Q: Which surface of the target does this minibinder cover? The target is the cell division protein BolA from unclassified Gammaproteobacteria: MNGDRIKEILLSGLGKCDIEIEIEGNKVVLNLVSSVFEGLSRVKRQQKVYALLNDMIASGEIHAVTMRTQTPHEIGS

The starting binder has 79 residues: QKVTIRYDPDDKAVIVTFEDSPLDVALWKHKGDFVISFIPGDTILIKRAKNFKEVAKEVNKVGISDKDTKKMVNLLLSN

Structure prediction before any mutation:
Amino acid sequence: MNGDRIKEILLSGLGKCDIEIEIEGNKVVLNLVSSVFEGLSRVKRQQKVYALLNDMIASGEIHAVTMRTQTPHEIGS
Amino acid sequence: QKVTIRYDPDDKAVIVTFEDSPLDVALWKHKGDFVISFIPGDTILIKRAKNFKEVAKEVNKVGISDKDTKKMVNLLLSN
Repeated sequence: MNGDRIKEILLSGLGKCDIEIEIEGNKVVLNLVSSVFEGLSRVKRQQKVYALLNDMIASGEIHAVTMRTQTPHEIGS
Repeated sequence: QKVTIRYDPDDKAVIVTFEDSPLDVALWKHKGDFVISFIPGDTILIKRAKNFKEVAKEVNKVGISDKDTKKMVNLLLSN
């Protein structure tokens, strides 16, 4: 599993985003900070990120995703 | 364990809340697959499931019965 490819996919789909990626075998741990998440529910944020990674999930390369999705505003509190 | 099962039309997802826990479980669809989210606080675990059996396997781990899993899946598919 290639972390650089995941980062490229996420940046392409989310635009400006602070991305931390950890790979644990076939599991991916994401820490994402972006204004793109403003106004989105937790589930909507999950759906947005999942849709970008869907091809890698459907192929079986990614088995599970753990994510934290925050706006810049939320990390200041 | 007592759970509340509802469909959220804005999220297009079934939301399960637990009486005694801050844990939420969300079930939604993407391109023909089920997607399961476990939402403990501010950290989210997401898993893909191809069918009812795989959904049940995952949600049973957090105490959701097969009966309630059937309600979740039926509610999602009817919307």

A: It covers a helical face and the neighboring strand, whose backbone pairs with a binder strand. The structures are modelled, and every statement about binding is a prediction drawn from them, not a measurement. Each variant is made from, and compared with, the best design so far, called the template.

Q: What happens with leucine in place of the binder's Trp28?

A: It is predicted to diminish binding. Tryptophan rests against the target's helix at Val43, Gln46 and Gln47, whereas leucine reaches only Gln47, probably covering too little. The binder's Ile44 also trades packing on the target's Met67 for Arg42.

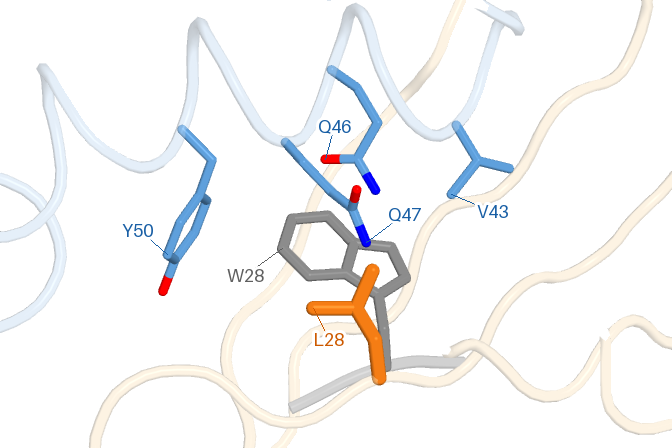
Leucine (orange) in place of Trp28 (gray), with the target's Val43, Gln46, Gln47 and Tyr50 in blue. In every panel, a dashed line is a polar contact in that particular model; the text goes by what most predictions agree on, which may be fewer bonds.

Q: And glutamine in place of Asp11?

A: Predicted binding is about the same. This loop position keeps its hydrogen bond to the target's Ser41, its backbone hydrogen bond to Gln47 and its contact with Val43. Added packing against Lys44 brings no evident benefit.

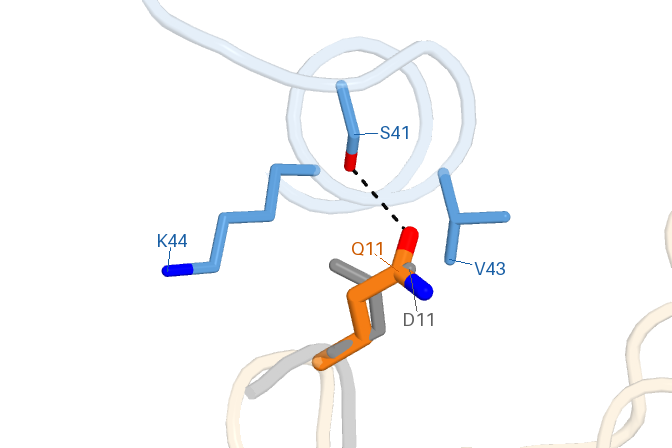
Glutamine in place of Asp11, with the target's Ser41, Val43 and Lys44.

Q: What about asparagine in place of Trp28?

A: The modelled interface improves greatly, and this becomes the template. Asparagine gives up the target's Val43 but still meets Gln47, and it hydrogen-bonds to Gln46 where tryptophan only packed. That polar partnership may be what separates it from the similarly sized leucine.

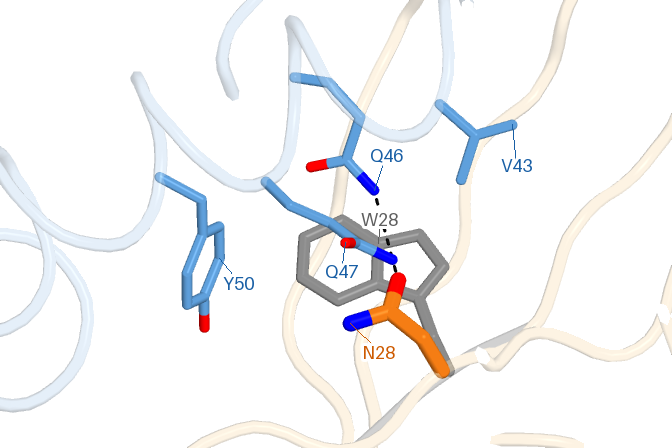
Asparagine in place of Trp28, with the target's Val43, Gln46, Gln47 and Tyr50.

Q: How does tyrosine in place of Lys31 fare?

A: It is predicted to destabilize the complex severely. The loop lysine only grazes the target's Asn54, and tyrosine finds no lasting partner. The binder shifts, so its Asn28 loses the target's Gln46 and Gln47, and its Asp10 loses a backbone hydrogen bond to the target's Lys44.

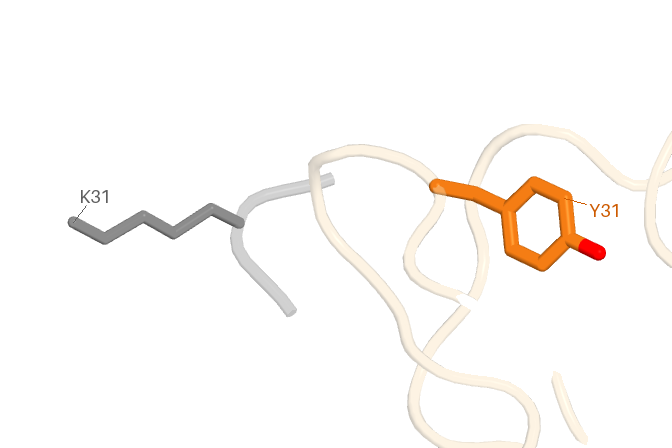
Tyrosine in place of Lys31, with the old binder laid onto the new pose.

Q: What of tyrosine in place of Ala13, with proline in place of His30?

A: The pair is computed to be highly unfavorable, and the binder cannot be placed reliably. Ala13 merely brushes the target's Val43 and Gln47, while His30 lies against Tyr50, Ala51 and Asn54. Proline may distort its strand and tyrosine may crowd the helix, but their effects cannot be separated.

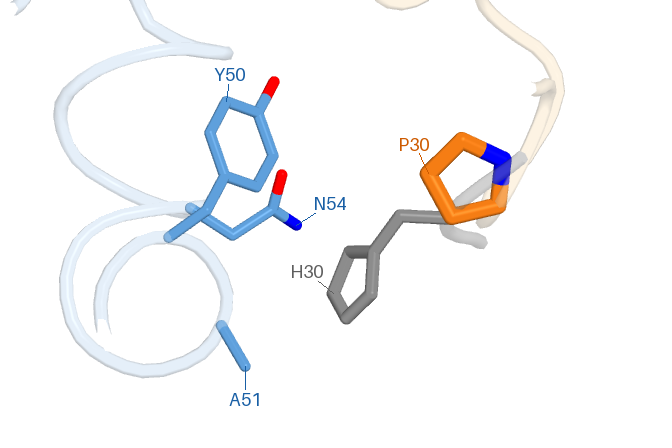
Proline in place of His30, with the target's Tyr50, Ala51 and Asn54.

Q: And phenylalanine in place of Lys31?

A: This variant is predicted to bind far more weakly, with no dependable pose. Both aromatic rings fare badly here, which lysine's faint contact with the target's Asn54 does not explain.

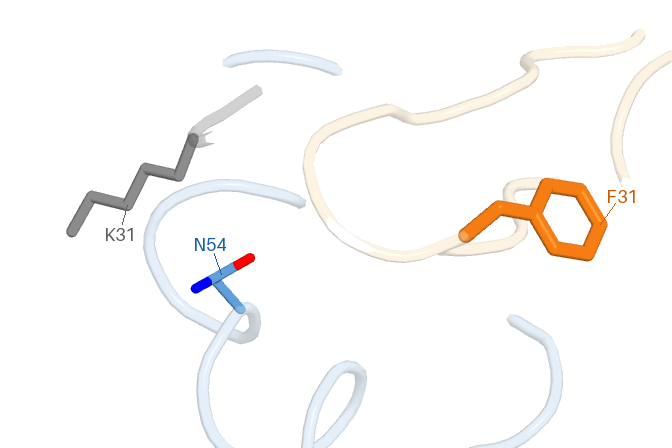
Phenylalanine in place of Lys31, laid onto the template's pose near the target's Asn54.

Q: What does tryptophan in place of Asp11 do?

A: The modelled interface deteriorates sharply, leaving the binder's placement uncertain. Aspartate and glutamine both hydrogen-bond to the target's Ser41 beside Val43, and a bulky indole may not fit that arrangement.

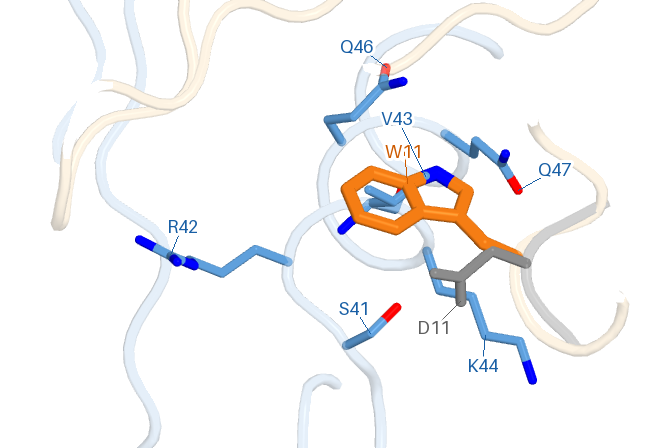
Tryptophan in place of Asp11, laid onto the template's pose near the target's Ser41, Val43, Lys44 and Gln47.

Q: How about glutamine in place of Ile39, with tyrosine in place of Asp42?

A: Together they are predicted to diminish binding greatly. Loop position 42 exchanges a salt bridge with the target's Arg68 for packing against it. Strand position 39, which skims the target's Arg42 and Val43, now skims only Arg42. Either mutation could be responsible.

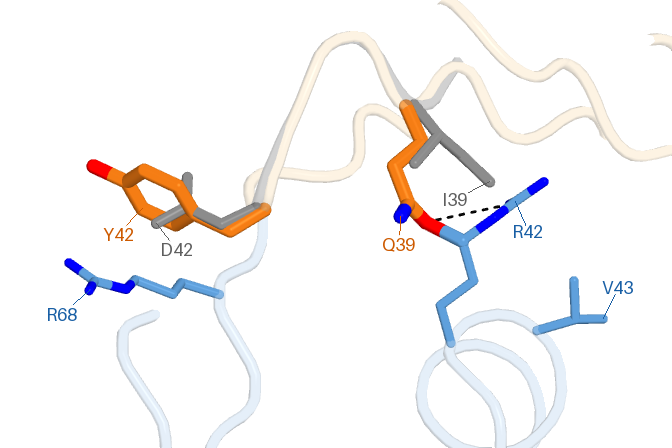
Tyrosine in place of Asp42 and glutamine in place of Ile39, with the target's Arg42, Val43 and Arg68.

Q: What comes of valine in place of Ile46?

A: It is predicted to boost binding and is carried forward. On the pairing strand, valine keeps the backbone hydrogen bond with the target's Val65 and the packing against Gln46 and Tyr50, but no longer packs against Val65 or Met67. A smaller branched side chain may seat more easily, though the contacts alone do not explain the gain.

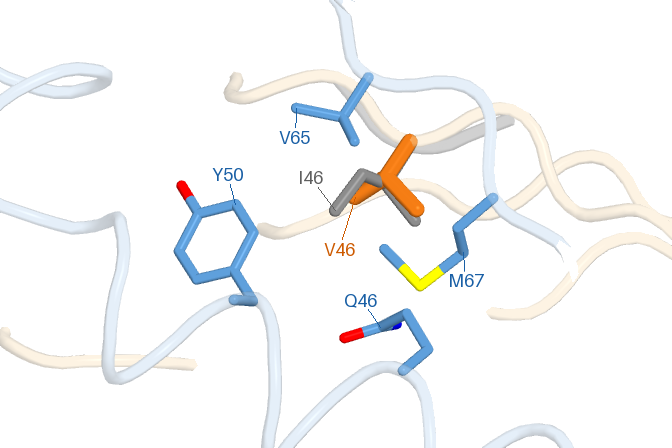
Valine in place of Ile46, with the target's Gln46, Tyr50, Val65 and Met67.

Q: And glutamine in place of Asp42, with alanine in place of Ile44?

A: The computed effect is neutral, so the template stays. A hydrogen bond replaces the salt bridge to the target's Arg68. Alanine loses isoleucine's packing against the target's Arg42 and Gln46 but keeps the backbone pairing with Met67. Perhaps in compensation, the binder's Ala26 and Ser37 settle against the target's Val43 and Gln46, respectively.

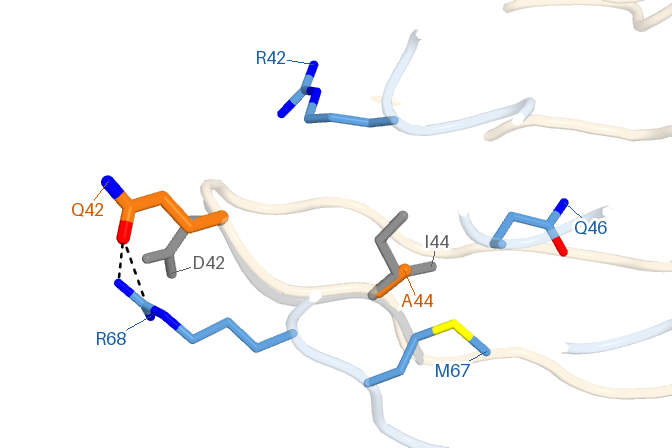
Alanine in place of Ile44 and glutamine in place of Asp42, with the target's Arg42, Gln46, Met67 and Arg68.

Q: What about glutamine in place of Asp42 alone?

A: Predicted binding hardly changes. Glutamine only brushes the target's Arg42, Met67 and Arg68, and the binder's Thr43 loses its packing on that last residue. The salt bridge therefore seems dispensable here.

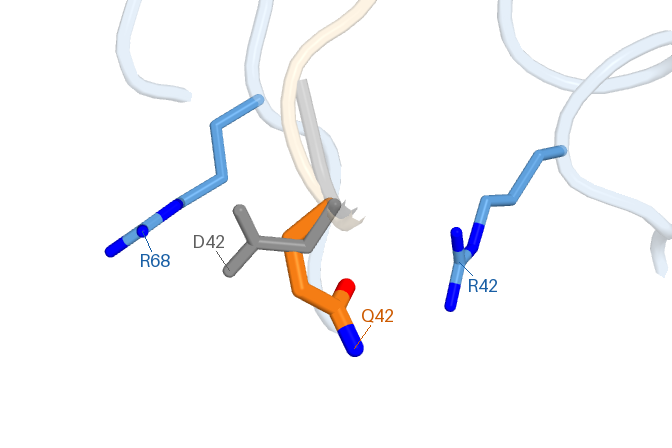
Glutamine in place of Asp42, with the target's Arg42 and Arg68.

Q: What follows from tryptophan in place of Asn28, with alanine in place of Ile44?

A: This variant is predicted to bind more tightly and becomes the template. Tryptophan forgoes the hydrogen bond but spreads across the target's Gln46, Gln47 and Tyr50. Alanine retains Gln46 and the Met67 backbone pairing while leaving Arg42. The binder's Val46 gains the target's Met67, and its Gly41 loses a backbone hydrogen bond to the target's Arg42. Smaller neighbors may help the ring reach Tyr50, but neither mutation is isolated on this template.

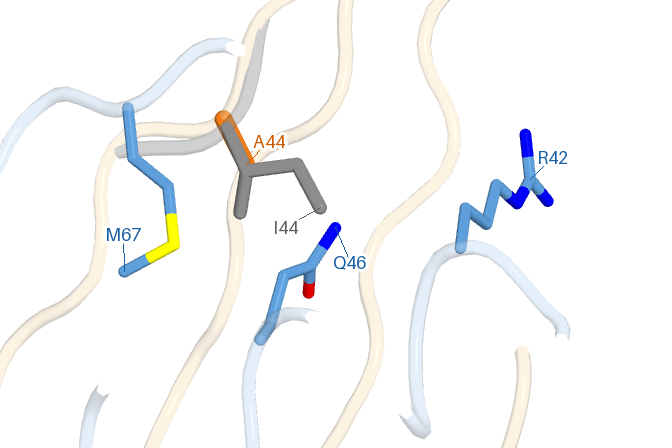
Alanine in place of Ile44, with the target's Arg42, Gln46 and Met67.

Q: And isoleucine in place of Trp28?

A: That is computed to be strongly unfavorable. Isoleucine touches the target's Val43 and Gln47 but loses Gln46 and Tyr50. Leucine also misses Gln46, suggesting that this position needs to engage it, by either packing or a hydrogen bond.

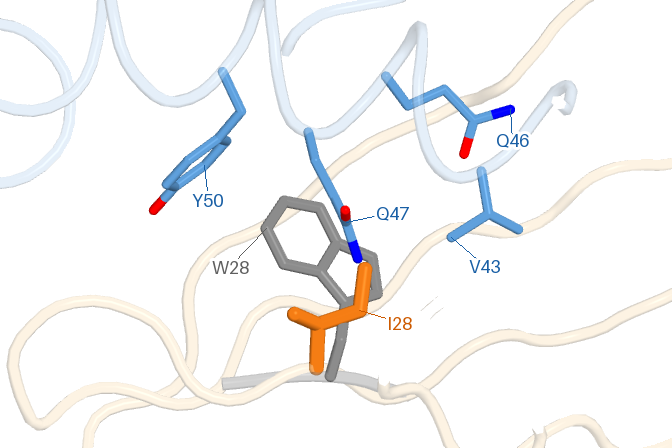
Isoleucine in place of Trp28, with the target's Val43, Gln46, Gln47 and Tyr50.

Q: How do serine in place of Asp11 and isoleucine in place of Val35 fare?

A: The modelled interface holds level, and neither is kept. Serine loses the hydrogen bond to the target's Ser41 but adds contact with Lys44, while isoleucine rests on Tyr50 as valine does. The binder's Asp10 gains a salt bridge with the target's Lys44, and its Ala26 meets the target's Val43, possibly offsetting the loss.

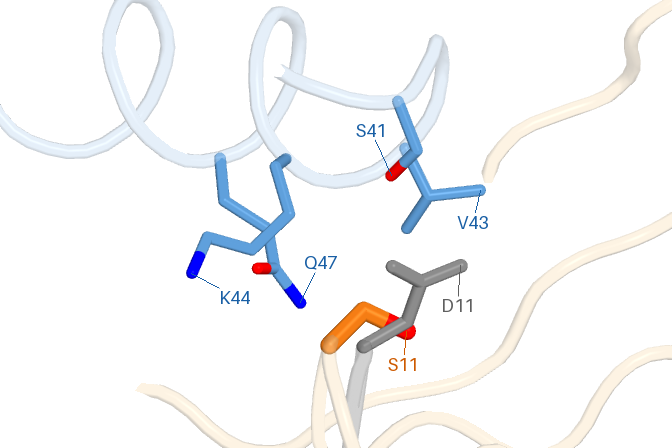
Serine in place of Asp11, with the target's Ser41, Val43, Lys44 and Gln47.

Q: What about phenylalanine in place of Val46?

A: It is predicted to destabilize the complex greatly. The ring keeps valine's contacts and adds packing against the target's Gln46 and Val65, while the binder's Trp28 and Gly41 regain the target's Val43 and Arg42, respectively. These gains do not explain the result, but crowding would fit valine's advantage over isoleucine too.

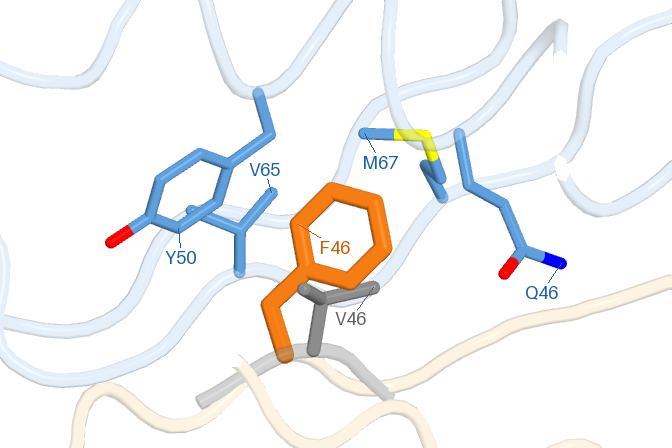
Phenylalanine in place of Val46, with the target's Gln46, Tyr50, Val65 and Met67.

Q: And aspartate in place of Ile39, with leucine in place of Arg48?

A: The variant is predicted to bind much more weakly, and no trustworthy pose emerges. In the template, Ile39 lies against the target's Arg42 and Gln46, and Arg48 against Ile57 and Ala58. Burying a carboxylate or losing arginine's reach could each be costly, but the pair leaves the cause open.

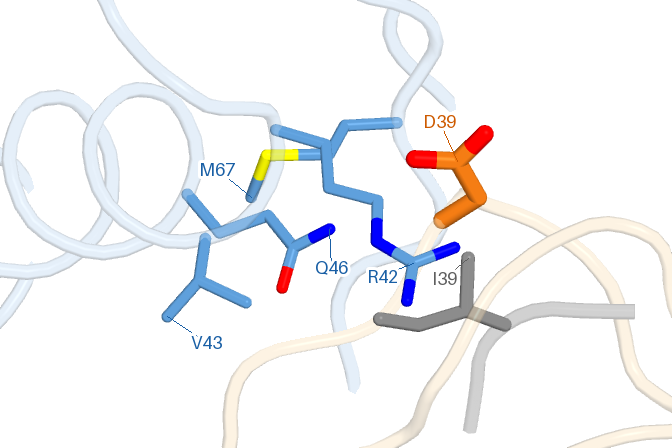
Aspartate in place of Ile39, laid onto the template's pose near the target's Arg42, Val43, Gln46 and Met67.

Q: Which design is best overall?

A: The one with alanine in place of Ile44, valine in place of Ile46 and the original Trp28 restored. It is predicted to bind far more tightly than the start, with a confidently modelled interface: QKVTIRYDPDDKAVIVTFEDSPLDVALWKHKGDFVISFIPGDTALVKRAKNFKEVAKEVNKVGISDKDTKKMVNLLLSN

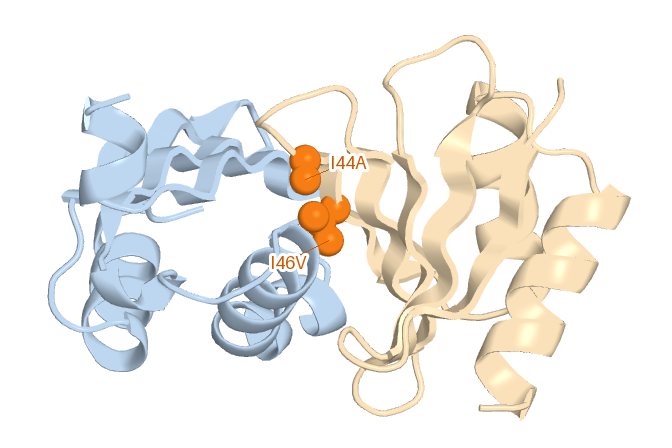
The final complex, with the target pale blue, the binder pale orange and the side chains that differ from the start as orange spheres.

Q: What does this target want from a binder?

A: The predictions favor a strand that pairs with the target's Val65 and Met67, carrying compact side chains: valine at binder position 46 and, alongside Trp28, alanine at 44. Position 28 does best when it engages the target's Gln46, through asparagine's hydrogen bond or tryptophan's broad face.

Around that core, the favored design sets His30 and Val35 against the target's Tyr50, Ile39 and Asp24 against its Arg42, and Arg48 against its Ile57 and Ala58, though their individual contributions are untested. Binder position 11 accepts modest polar side chains, and 42 accepts aspartate or glutamine.

The predictions disfavor leucine or isoleucine at 28 and aromatic bulk at 11, 31 or 46. Proline at 30 and polar replacements at 39 are suspect only as parts of unfavorable pairs. Overall, a comfortable fit appears to matter more than extra contacts.